Redesigning a nanobody against a phage protein

The target is a phage protein with this sequence: MKKVIVFFNSESAVVVSVMKSITTIIREYPNGEKAHLQIMSAGFPSLTGDHKIVHVASDRDVTSEEIIAAASKLFK

The starting nanobody, numbered sequentially along its chain, is: QVQLVESGGGVVQTGDSLMLSCTVSGHTSGIKVMGWFRQTPRKQREFVAAIDVRSGVEIYGNSVKGRFTVSRDNAKNMVYLRMNSLKPEDTAVYFCAVGNRSILLLYRESYWDYWGQGTQVTVSS

Backbone model:
């Protein structure tokens, strides 16, 4: 299983767990349209020297700062 | 205008490592992300990896699964792709790209403003 931070429909980011083989997150908008969100891996330069990897999927543009913030909040 | 020149491609064996380099020149002050795509004859261009120039945050496509590392040298305006444990399915033309937005939803080619001409990587079994 792997955890994926999902940015969808301008809602607050959420974490889901999926099988490691899964490459896309499927979501549905309120109007019934489906979105296929590619799962990507984000690597962080660590202040402590550790290289951290998180999984992300999004229906919108996200900045590096948004990914950092979501990871810090959701994995505390 | 921005000009990108890839180098480091070639023919290697399964299991080998290879490092691609991309030199970025011209009006580079607006560049905020640098990255790599690849294309095989039968597929659309596939996102490989990218790096945010300021924050250093890296993004990887799912197909490279910890085997590839993107890095950059801001002083030289270069971006690199280190490819380890190469497989025949990594055979492709690899393209360097840069964009002027600090956006990390990067599988969309339309977010990238400038592209190199590509370098061939061929992995023999």
């Amino acid at each position: 299983m792997k955890k994926v931070i999902v940015f969808f429909n301008s809602e607050s980011a959420v974490v889901v767990s999926v099988m490691k083989s899964i490459t896309t997150i499927i979501r549905e908008y309120p109007n019934g349209e489906k979105a296929h969100l590619q799962i990507m891996s984000a690597g962080f330069p660590s202040l402590t020297g550790d290289h951290k990897i998180v999984h992300v999927a999004s229906d919108r543009d996200v900045t590096s700062e948004e990914i950092i913030a979501a990871a810090s909040k959701l994995f505390k | 205008q921005v000009q990108l020149v890839e180098s480091g491609g070639g023919v290697v064996q399964t299991g080998d490592s290879l490092m691609l380099s991309c030199t970025v020149s011209g009006h580079t002050s607006g560049i905020k992300v640098m990255g790599w795509f690849r294309q095989t004859p039968r597929k659309q261009r596939e996102f490989v990896a990218a790096i945010d120039v300021r924050s250093g945050v890296e993004i990887y496509g799912n197909s490279v699964k910890g085997r590839f590392t993107v890095s950059r040298d801001n002083a030289k305006n270069m971006v690199y792709l280190r490819m380890n444990s190469l497989k025949p399915e990594d055979t492709a033309v690899y393209f360097c790209a840069v964009g002027n937005r600090s956006i990390l939803l990067l599988y969309r080619e339309s977010y990238w403003d400038y592209w190199g001409q590509g370098t061939q990587v061929t992995v023999s079994s």

All structures and outcomes here come from comparing computer predictions, and none is measured.

1. The binder's Asp52, in CDR2, rests against Ser64 on a target helix. What does the replacement D52Q do? It ranks lower than the starting design, which remains the template, meaning the best design so far. Glutamine only grazes Ser64, and the binder's Ser55 loses its hydrogen bond to that residue. Although CDR3 gains contacts, the longer side chain probably unsettles CDR2.

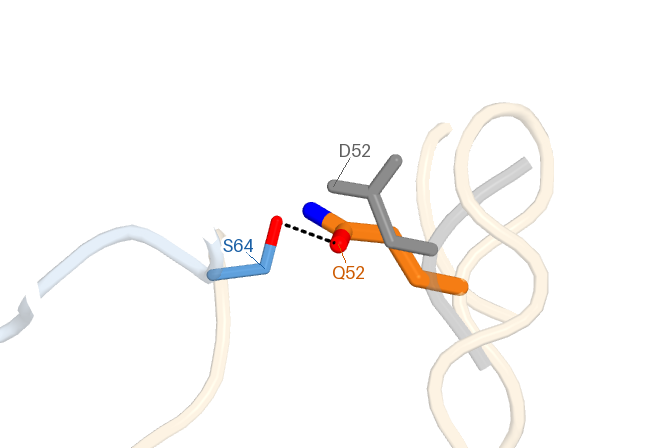
D52Q beside the target's Ser64, with the old side chain in gray, the new one in orange and target residues in blue. The close-ups each come from a single predicted structure, whose polar contacts are dashed; the text follows the consensus of the predictions, so the two can differ.

2. The binder's Val57 packs against the target's Phe44, Ser64 and Ile68. In CDR3, Arg101 forms a salt bridge with the target's Asp61, Leu105 lies against its Arg60 and Asp61, and Tyr111 brushes Asp61. How does V57I+R101T+L105F+Y111R fare? It ranks far below the template, and the model cannot place it reliably. Losing the salt bridge may matter, but no single replacement can be blamed.

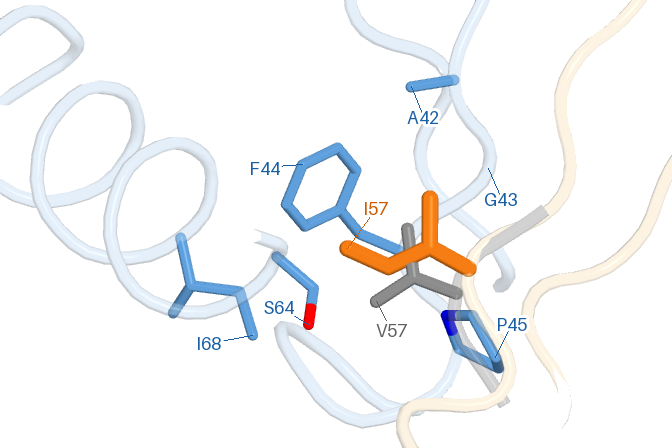
V57I among the target's Phe44, Ser64 and Ile68.

3. What about V57Y+R101E+S102D+Y107W? Besides Val57 and Arg101, this alters the binder's Ser102, which skims the target's Val62 and Thr63, and Tyr107, which leans on its Gln38 and Met40. The variant is much less likely to bind, by the model, and has no dependable pose. New acidic side chains near the target's Asp61 could be repelled, though the larger rings may also contribute.

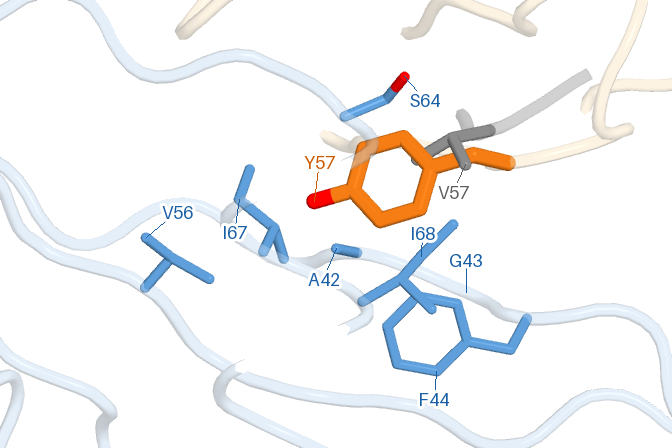
V57Y with the target's Phe44, Ser64, Ile67 and Ile68.

4. The binder's Gly56 sits lightly against the target's Gly43 and Pro45, while Leu104 packs against its Ile67. Does G56K+L104F change the ranking? It comes out about level, so the template stays. Lysine reaches Pro45, and phenylalanine contacts the target's Ser64 and Ile67 while making a backbone hydrogen bond with its Val62. The binder's Tyr107 lets go of the target's Met40, so gains and losses may cancel.

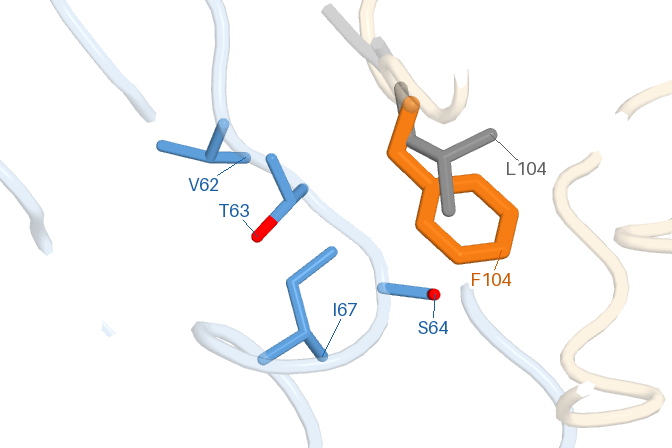
L104F near the target's Val62, Ser64 and Ile67.

5. What follows from R101W+L105V+R108K+Y111S? The binder's Arg101, Leu105 and Tyr111 all meet the target's Asp61, whereas Arg108 has no lasting contact. This variant ranks worse, and its placement is uncertain. As in rounds 2 and 3, the Arg101 salt bridge is removed, a plausible cost that these combined replacements cannot isolate.

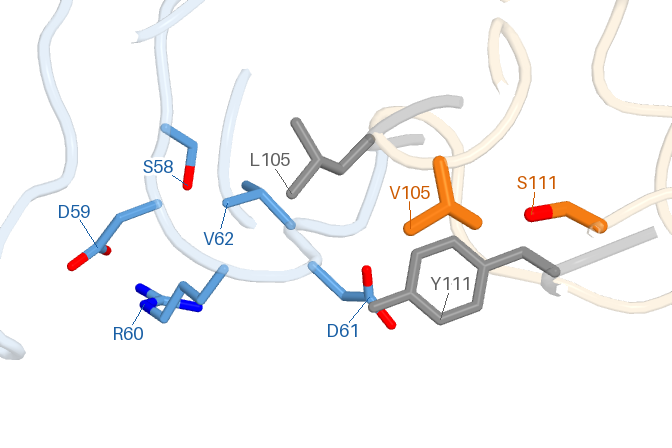
L105V+Y111S beside the target's stretch from Ser58 to Val62.

6. The binder's Leu106, in CDR3, makes no consistent contact with the target. How does L106R compare? It scores above the template and takes its place. Arginine lies along the target's Ser58, Asp59 and Arg60, although the binder's Leu104 slips off the target's Ile67. A long, positive side chain probably suits this polar loop, which carries both Asp59 and Asp61.

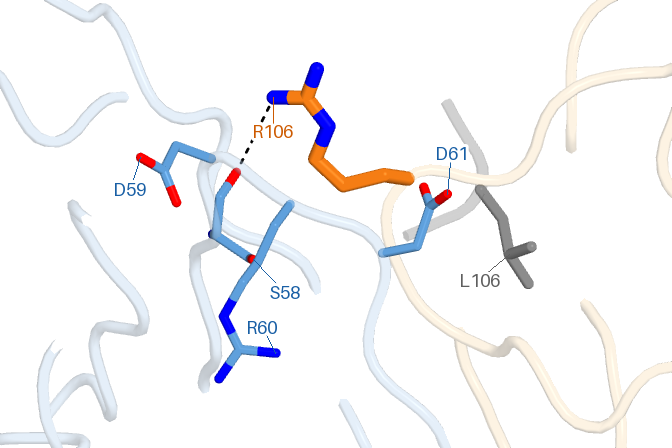
L106R along the target's Ser58, Asp59, Arg60 and Asp61.

7. In this template, the binder's Leu105 occupies a hydrophobic pocket formed by the target's Phe7, Met40, Val56, Val62 and Ile67, and bonds to the Val62 backbone. The binder's Asp52 and Tyr111 hydrogen-bond to the target's Ser64 and Asp61 respectively, and Ile59 rests on its Met40 and Ala42. Where does D52Y+I59M+L105S+Y111F land? Far lower, without a trustworthy pose. Serine would leave the pocket underfilled and phenylalanine lacks tyrosine's hydroxyl, but these are only possible causes.

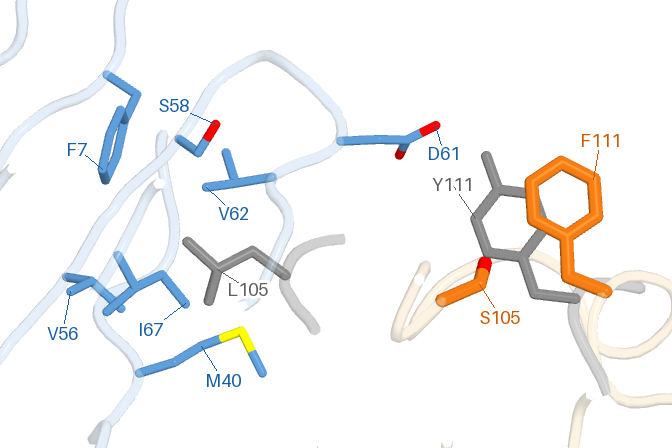
L105S+Y111F, laid onto the earlier design's pose, with the target's Phe7, Met40, Val56, Asp61 and Val62.

8. How does the model judge I59Y+S102H+L105M+R106E? The binder's Ile59 and Leu105 both contact the target's Met40, Ser102 grazes the start of the target helix, and Arg106 follows the acidic loop. The variant ranks far worse and finds no convincing position. Glutamate beside the target's aspartates is a natural suspect, though the other replacements could matter as much.

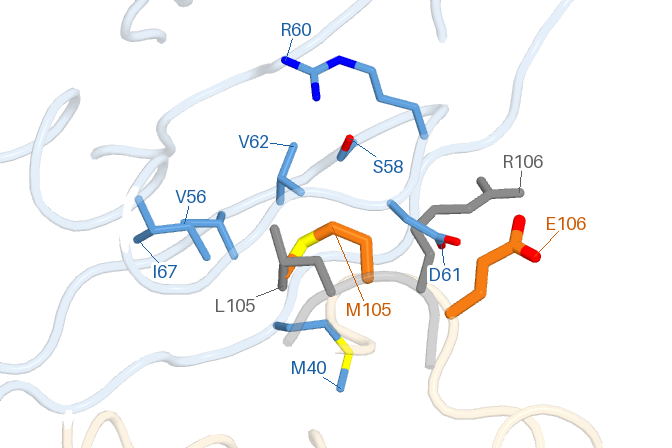
L105M+R106E with the target's Met40, Val56, Arg60, Asp61 and Val62.

9. The binder's Gly56 and Ser102 only skim the target, near its Pro45 and Thr63 respectively, and Asn100 and Trp112 have no stable contact. What comes of G56H+N100S+S102P+W112Y? It ranks higher, and all four replacements enter the template. Histidine packs against Pro45, the binder's Leu105 adds contact with the target's Ser58, and the other new residues touch little or nothing. Proline may stiffen CDR3 helpfully, but the credit belongs to the group.

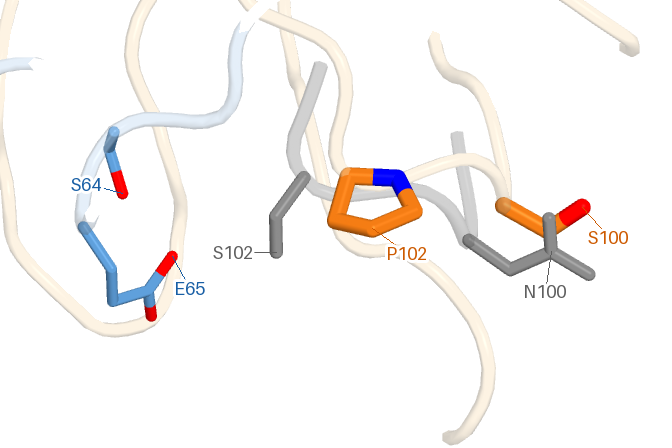
S102P+N100S with the target's Ser64 and Glu65.

10. The binder's Ser55 hydrogen-bonds to the target's Ser64, and Tyr107 lies against its Met40. What is the effect of S55T+Y107Q? The pair ranks better and is carried forward. Threonine keeps the bond and packs against the target's Ser64, Glu65 and Ile68, while glutamine hardly reaches Met40. The binder's Arg54 now meets Glu65, and Arg106 trades the target's Ser58 for a salt bridge with its Asp61. Threonine's extra methyl plausibly improves the fit, though neither replacement is tested alone.

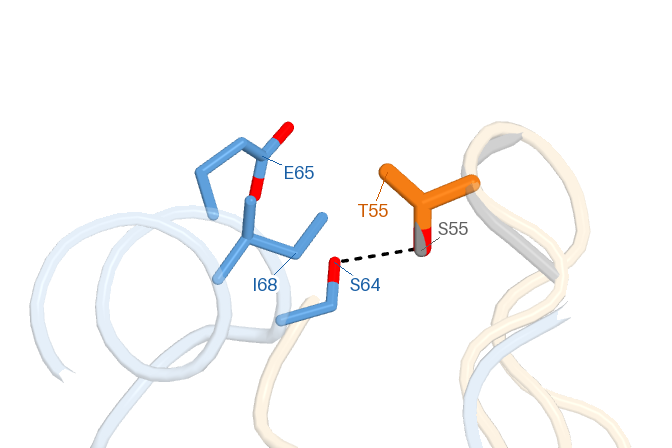
S55T against the target's Ser64, Glu65 and Ile68.

11. The binder's Leu105 contacts the target's Phe7, Met40, Val56, Ser58 and Val62. How does L105D rank? It falls far below the template. Aspartate hydrogen-bonds to Ser58 and still touches Val62, but loses the rest of the pocket and the backbone bond. A polar contact probably cannot repay the cost of stripping hydrophobic packing and putting a charge in its place.

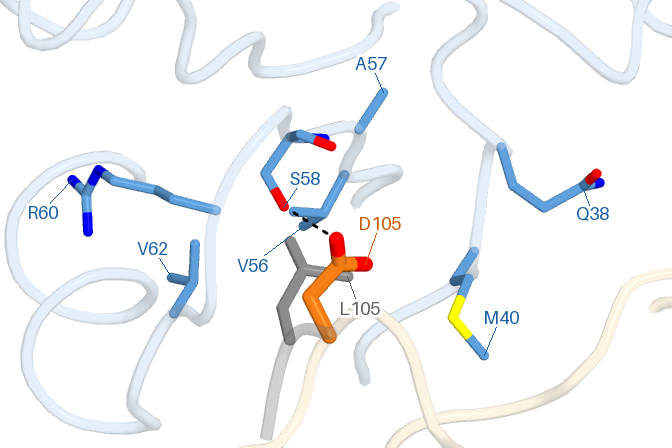
L105D with the target's Met40, Val56, Ser58 and Val62.

12. The binder's Arg54 packs against the target's Glu65 and forms a salt bridge with it. What happens with R54S? The ranking is essentially unchanged, and the template keeps arginine. Serine makes no regular contact, so the bridge seems to add little, perhaps because water competes for these charges.

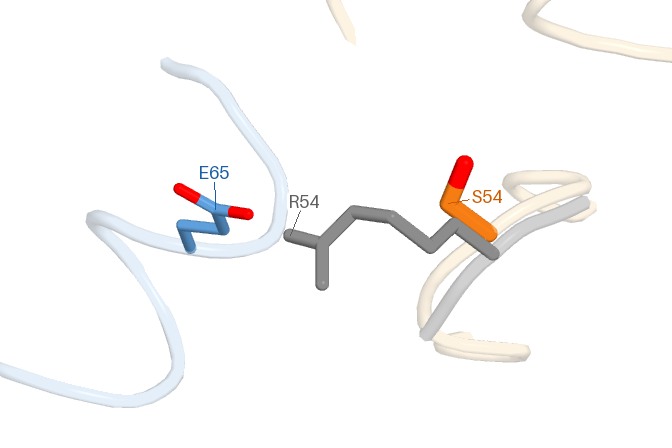
R54S near the target's Glu65.

13. The binder's Asp52 hydrogen-bonds to the target's Ser64 while sitting near the like charge of its Glu65, and Arg106 pairs with its Asp61. Where does D52Q+R106F place? Far beneath the template. Glutamine keeps the hydrogen bond and phenylalanine covers the loop, but the salt bridge goes, and the binder's Leu105 loses the target's Phe7. Framework contacts loosen too. Removing the repulsion appears not to offset these losses, and D52Q was already unfavorable alone in round 1.

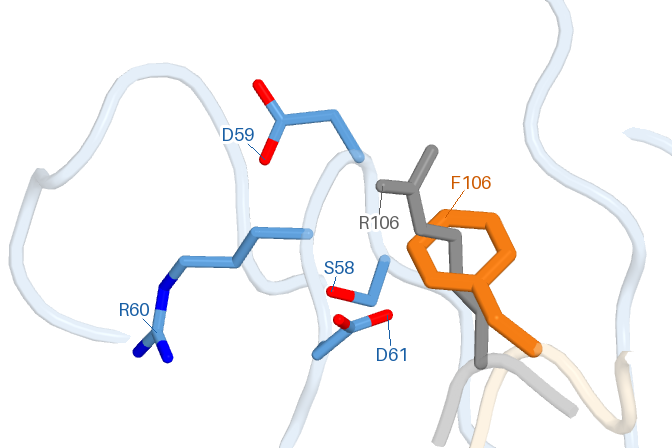
R106F along the target's Ser58, Asp59, Arg60 and Asp61.

14. With the binder's Val57 against the target's Phe44, Ser64 and Ile68, and Arg106 bridging to its Asp61, how does V57W+R106H do? It is much less likely to bind, by the model. Tryptophan spreads onto the target's Ala42, Gly43, Val54 and Ile67, and histidine bonds to the backbone of its Ser58. Yet the salt bridge disappears, and the binder's Leu105 again leaves the target's Phe7. The big ring may displace its neighbors, though either replacement could be responsible.

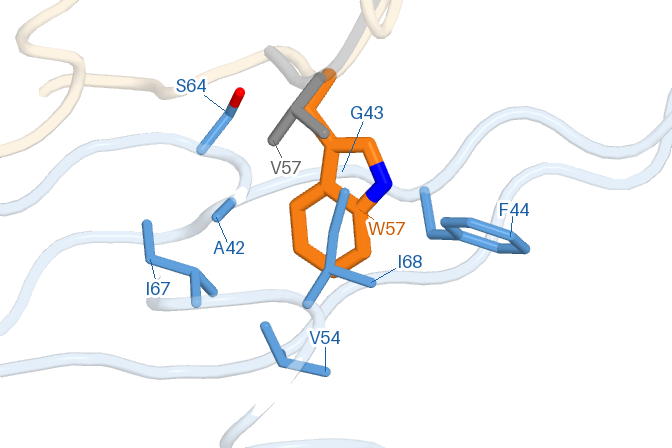
V57W among the target's Ala42, Phe44, Val54, Ile67 and Ile68.

15. What does V57Y do alone, at that same site between the target's Phe44 and its helix? It ranks far worse. Tyrosine keeps valine's contacts and adds the target's Ile67, but the binder's Thr55, Tyr60 and Asn62 lose packing against the target's Glu65, Ser41 and Thr23 respectively. The ring likely wedges the surfaces apart, which would also fit the tryptophan result.

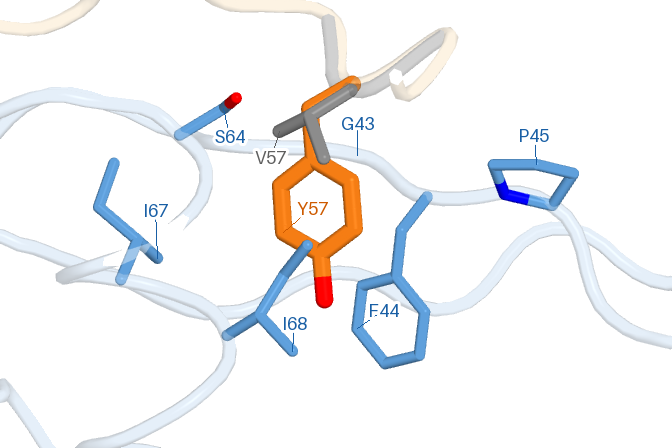
V57Y beside the target's Phe44, Ser64, Ile67 and Ile68.

16. The binder's Thr55 hydrogen-bonds to the target's Ser64 and packs against its Glu65 and Ile68. Which way does T55F move the design? It ranks lower. Phenylalanine still touches Glu65 and Ile68 but cannot make the bond, and the binder's Arg54 parts from Glu65. Since round 12 suggests that bridge is dispensable, losing the hold on Ser64 is the likelier cost.

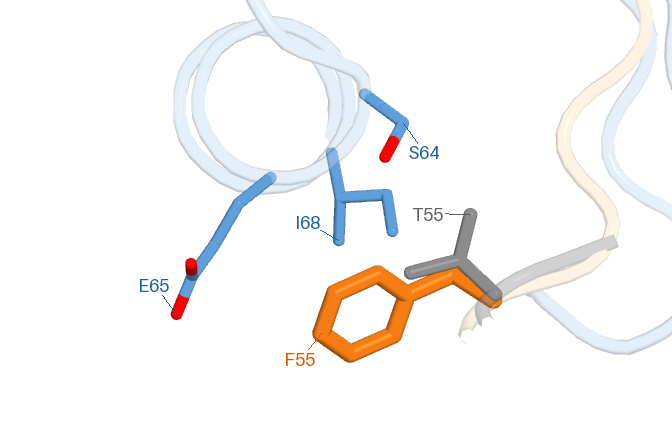
T55F with the target's Ser64, Glu65 and Ile68.

17. The binder's Ile103 rests on the target's Asp61, and Gln107 just reaches its Met40. What is the result of I103N+Q107W? The pair scores far below the template. Asparagine still contacts Asp61 and tryptophan packs against Met40, while the binder's Thr55, Tyr60 and Leu105 each give up some packing. CDR3 may shift, but the contacts do not clearly explain so large a drop.

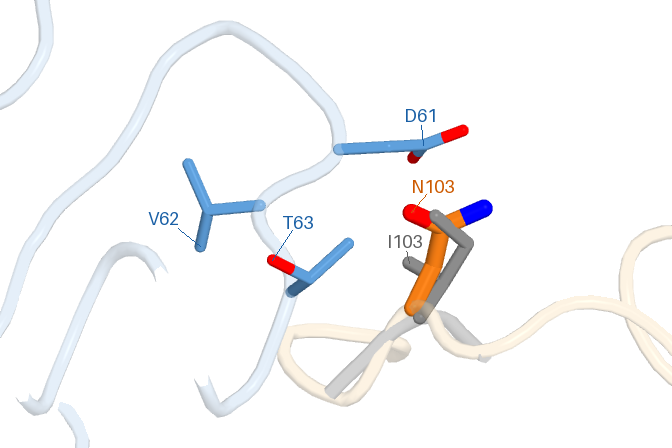
I103N near the target's Asp61, Val62 and Thr63.

18. The binder's Thr55 holds the target's Ser64, and Leu105 fills the hydrophobic pocket. How does T55Y+L105Y compare? It ranks worse. Tyr55 loses the Ser64 bond, while Tyr105 hydrogen-bonds to the backbone of the target's Gln38 and Ser58 but no longer touches its Phe7. The outcome resembles that of T55F, so position 55 could account for it, leaving the effect of Tyr105 uncertain.

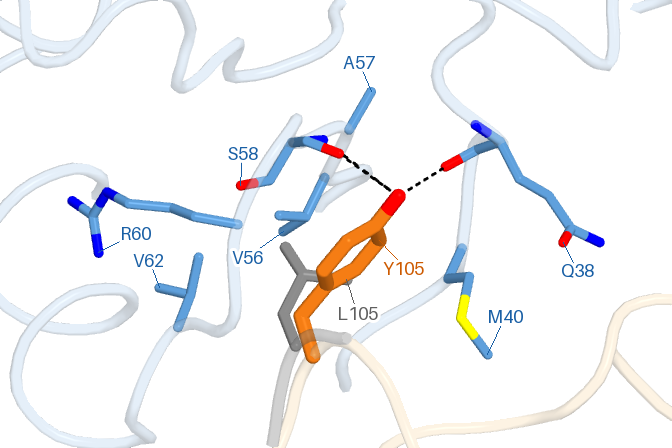
L105Y with the target's Gln38, Met40, Val56, Ser58 and Val62.

The best design overall is the template from round 10, carrying S55T+G56H+N100S+S102P+L106R+Y107Q+W112Y. It ranks far above the starting nanobody and has a confidently predicted interface. Its sequence is: QVQLVESGGGVVQTGDSLMLSCTVSGHTSGIKVMGWFRQTPRKQREFVAAIDVRTHVEIYGNSVKGRFTVSRDNAKNMVYLRMNSLKPEDTAVYFCAVGSRPILLRQRESYYDYWGQGTQVTVSS

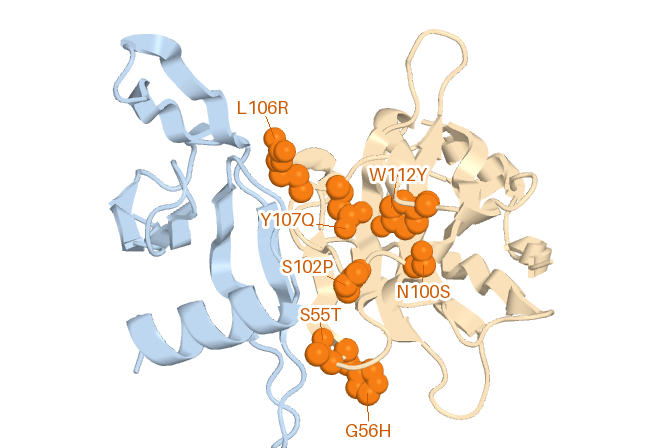
The whole final complex, with the target in pale blue, the binder in pale orange and side chains that differ from the start as orange spheres.

Against this target, the predictions favor a binder that grips with both CDR2 and CDR3. In CDR3, they favor leucine at 105 for the target's pocket around Phe7, Met40, Val56 and Val62, and arginine at 106 for its acidic loop. Nearby, the binder's Leu104 bonds to the target's Val62 backbone, and Tyr111 bonds to its Asp61.

In CDR2, the predictions favor compact side chains against the target helix: aspartate at 52, a small hydroxyl-bearing residue such as threonine at 55, and valine at 57. The binder's Glu58 and Tyr60 pair through their backbones with the target strand at Gly43 and Ser41, while Phe47 and Ile59 cover its Met40. These residues are never varied alone, so their importance is inferred mainly from the structure. The binder's position 54 appears tolerant.

The predictions argue against aromatic rings at binder positions 55 and 57, glutamine at 52 and a negative charge at 105, and, less directly, against giving up arginine at 106. An added contact tends not to help when it comes at the expense of the packing around it.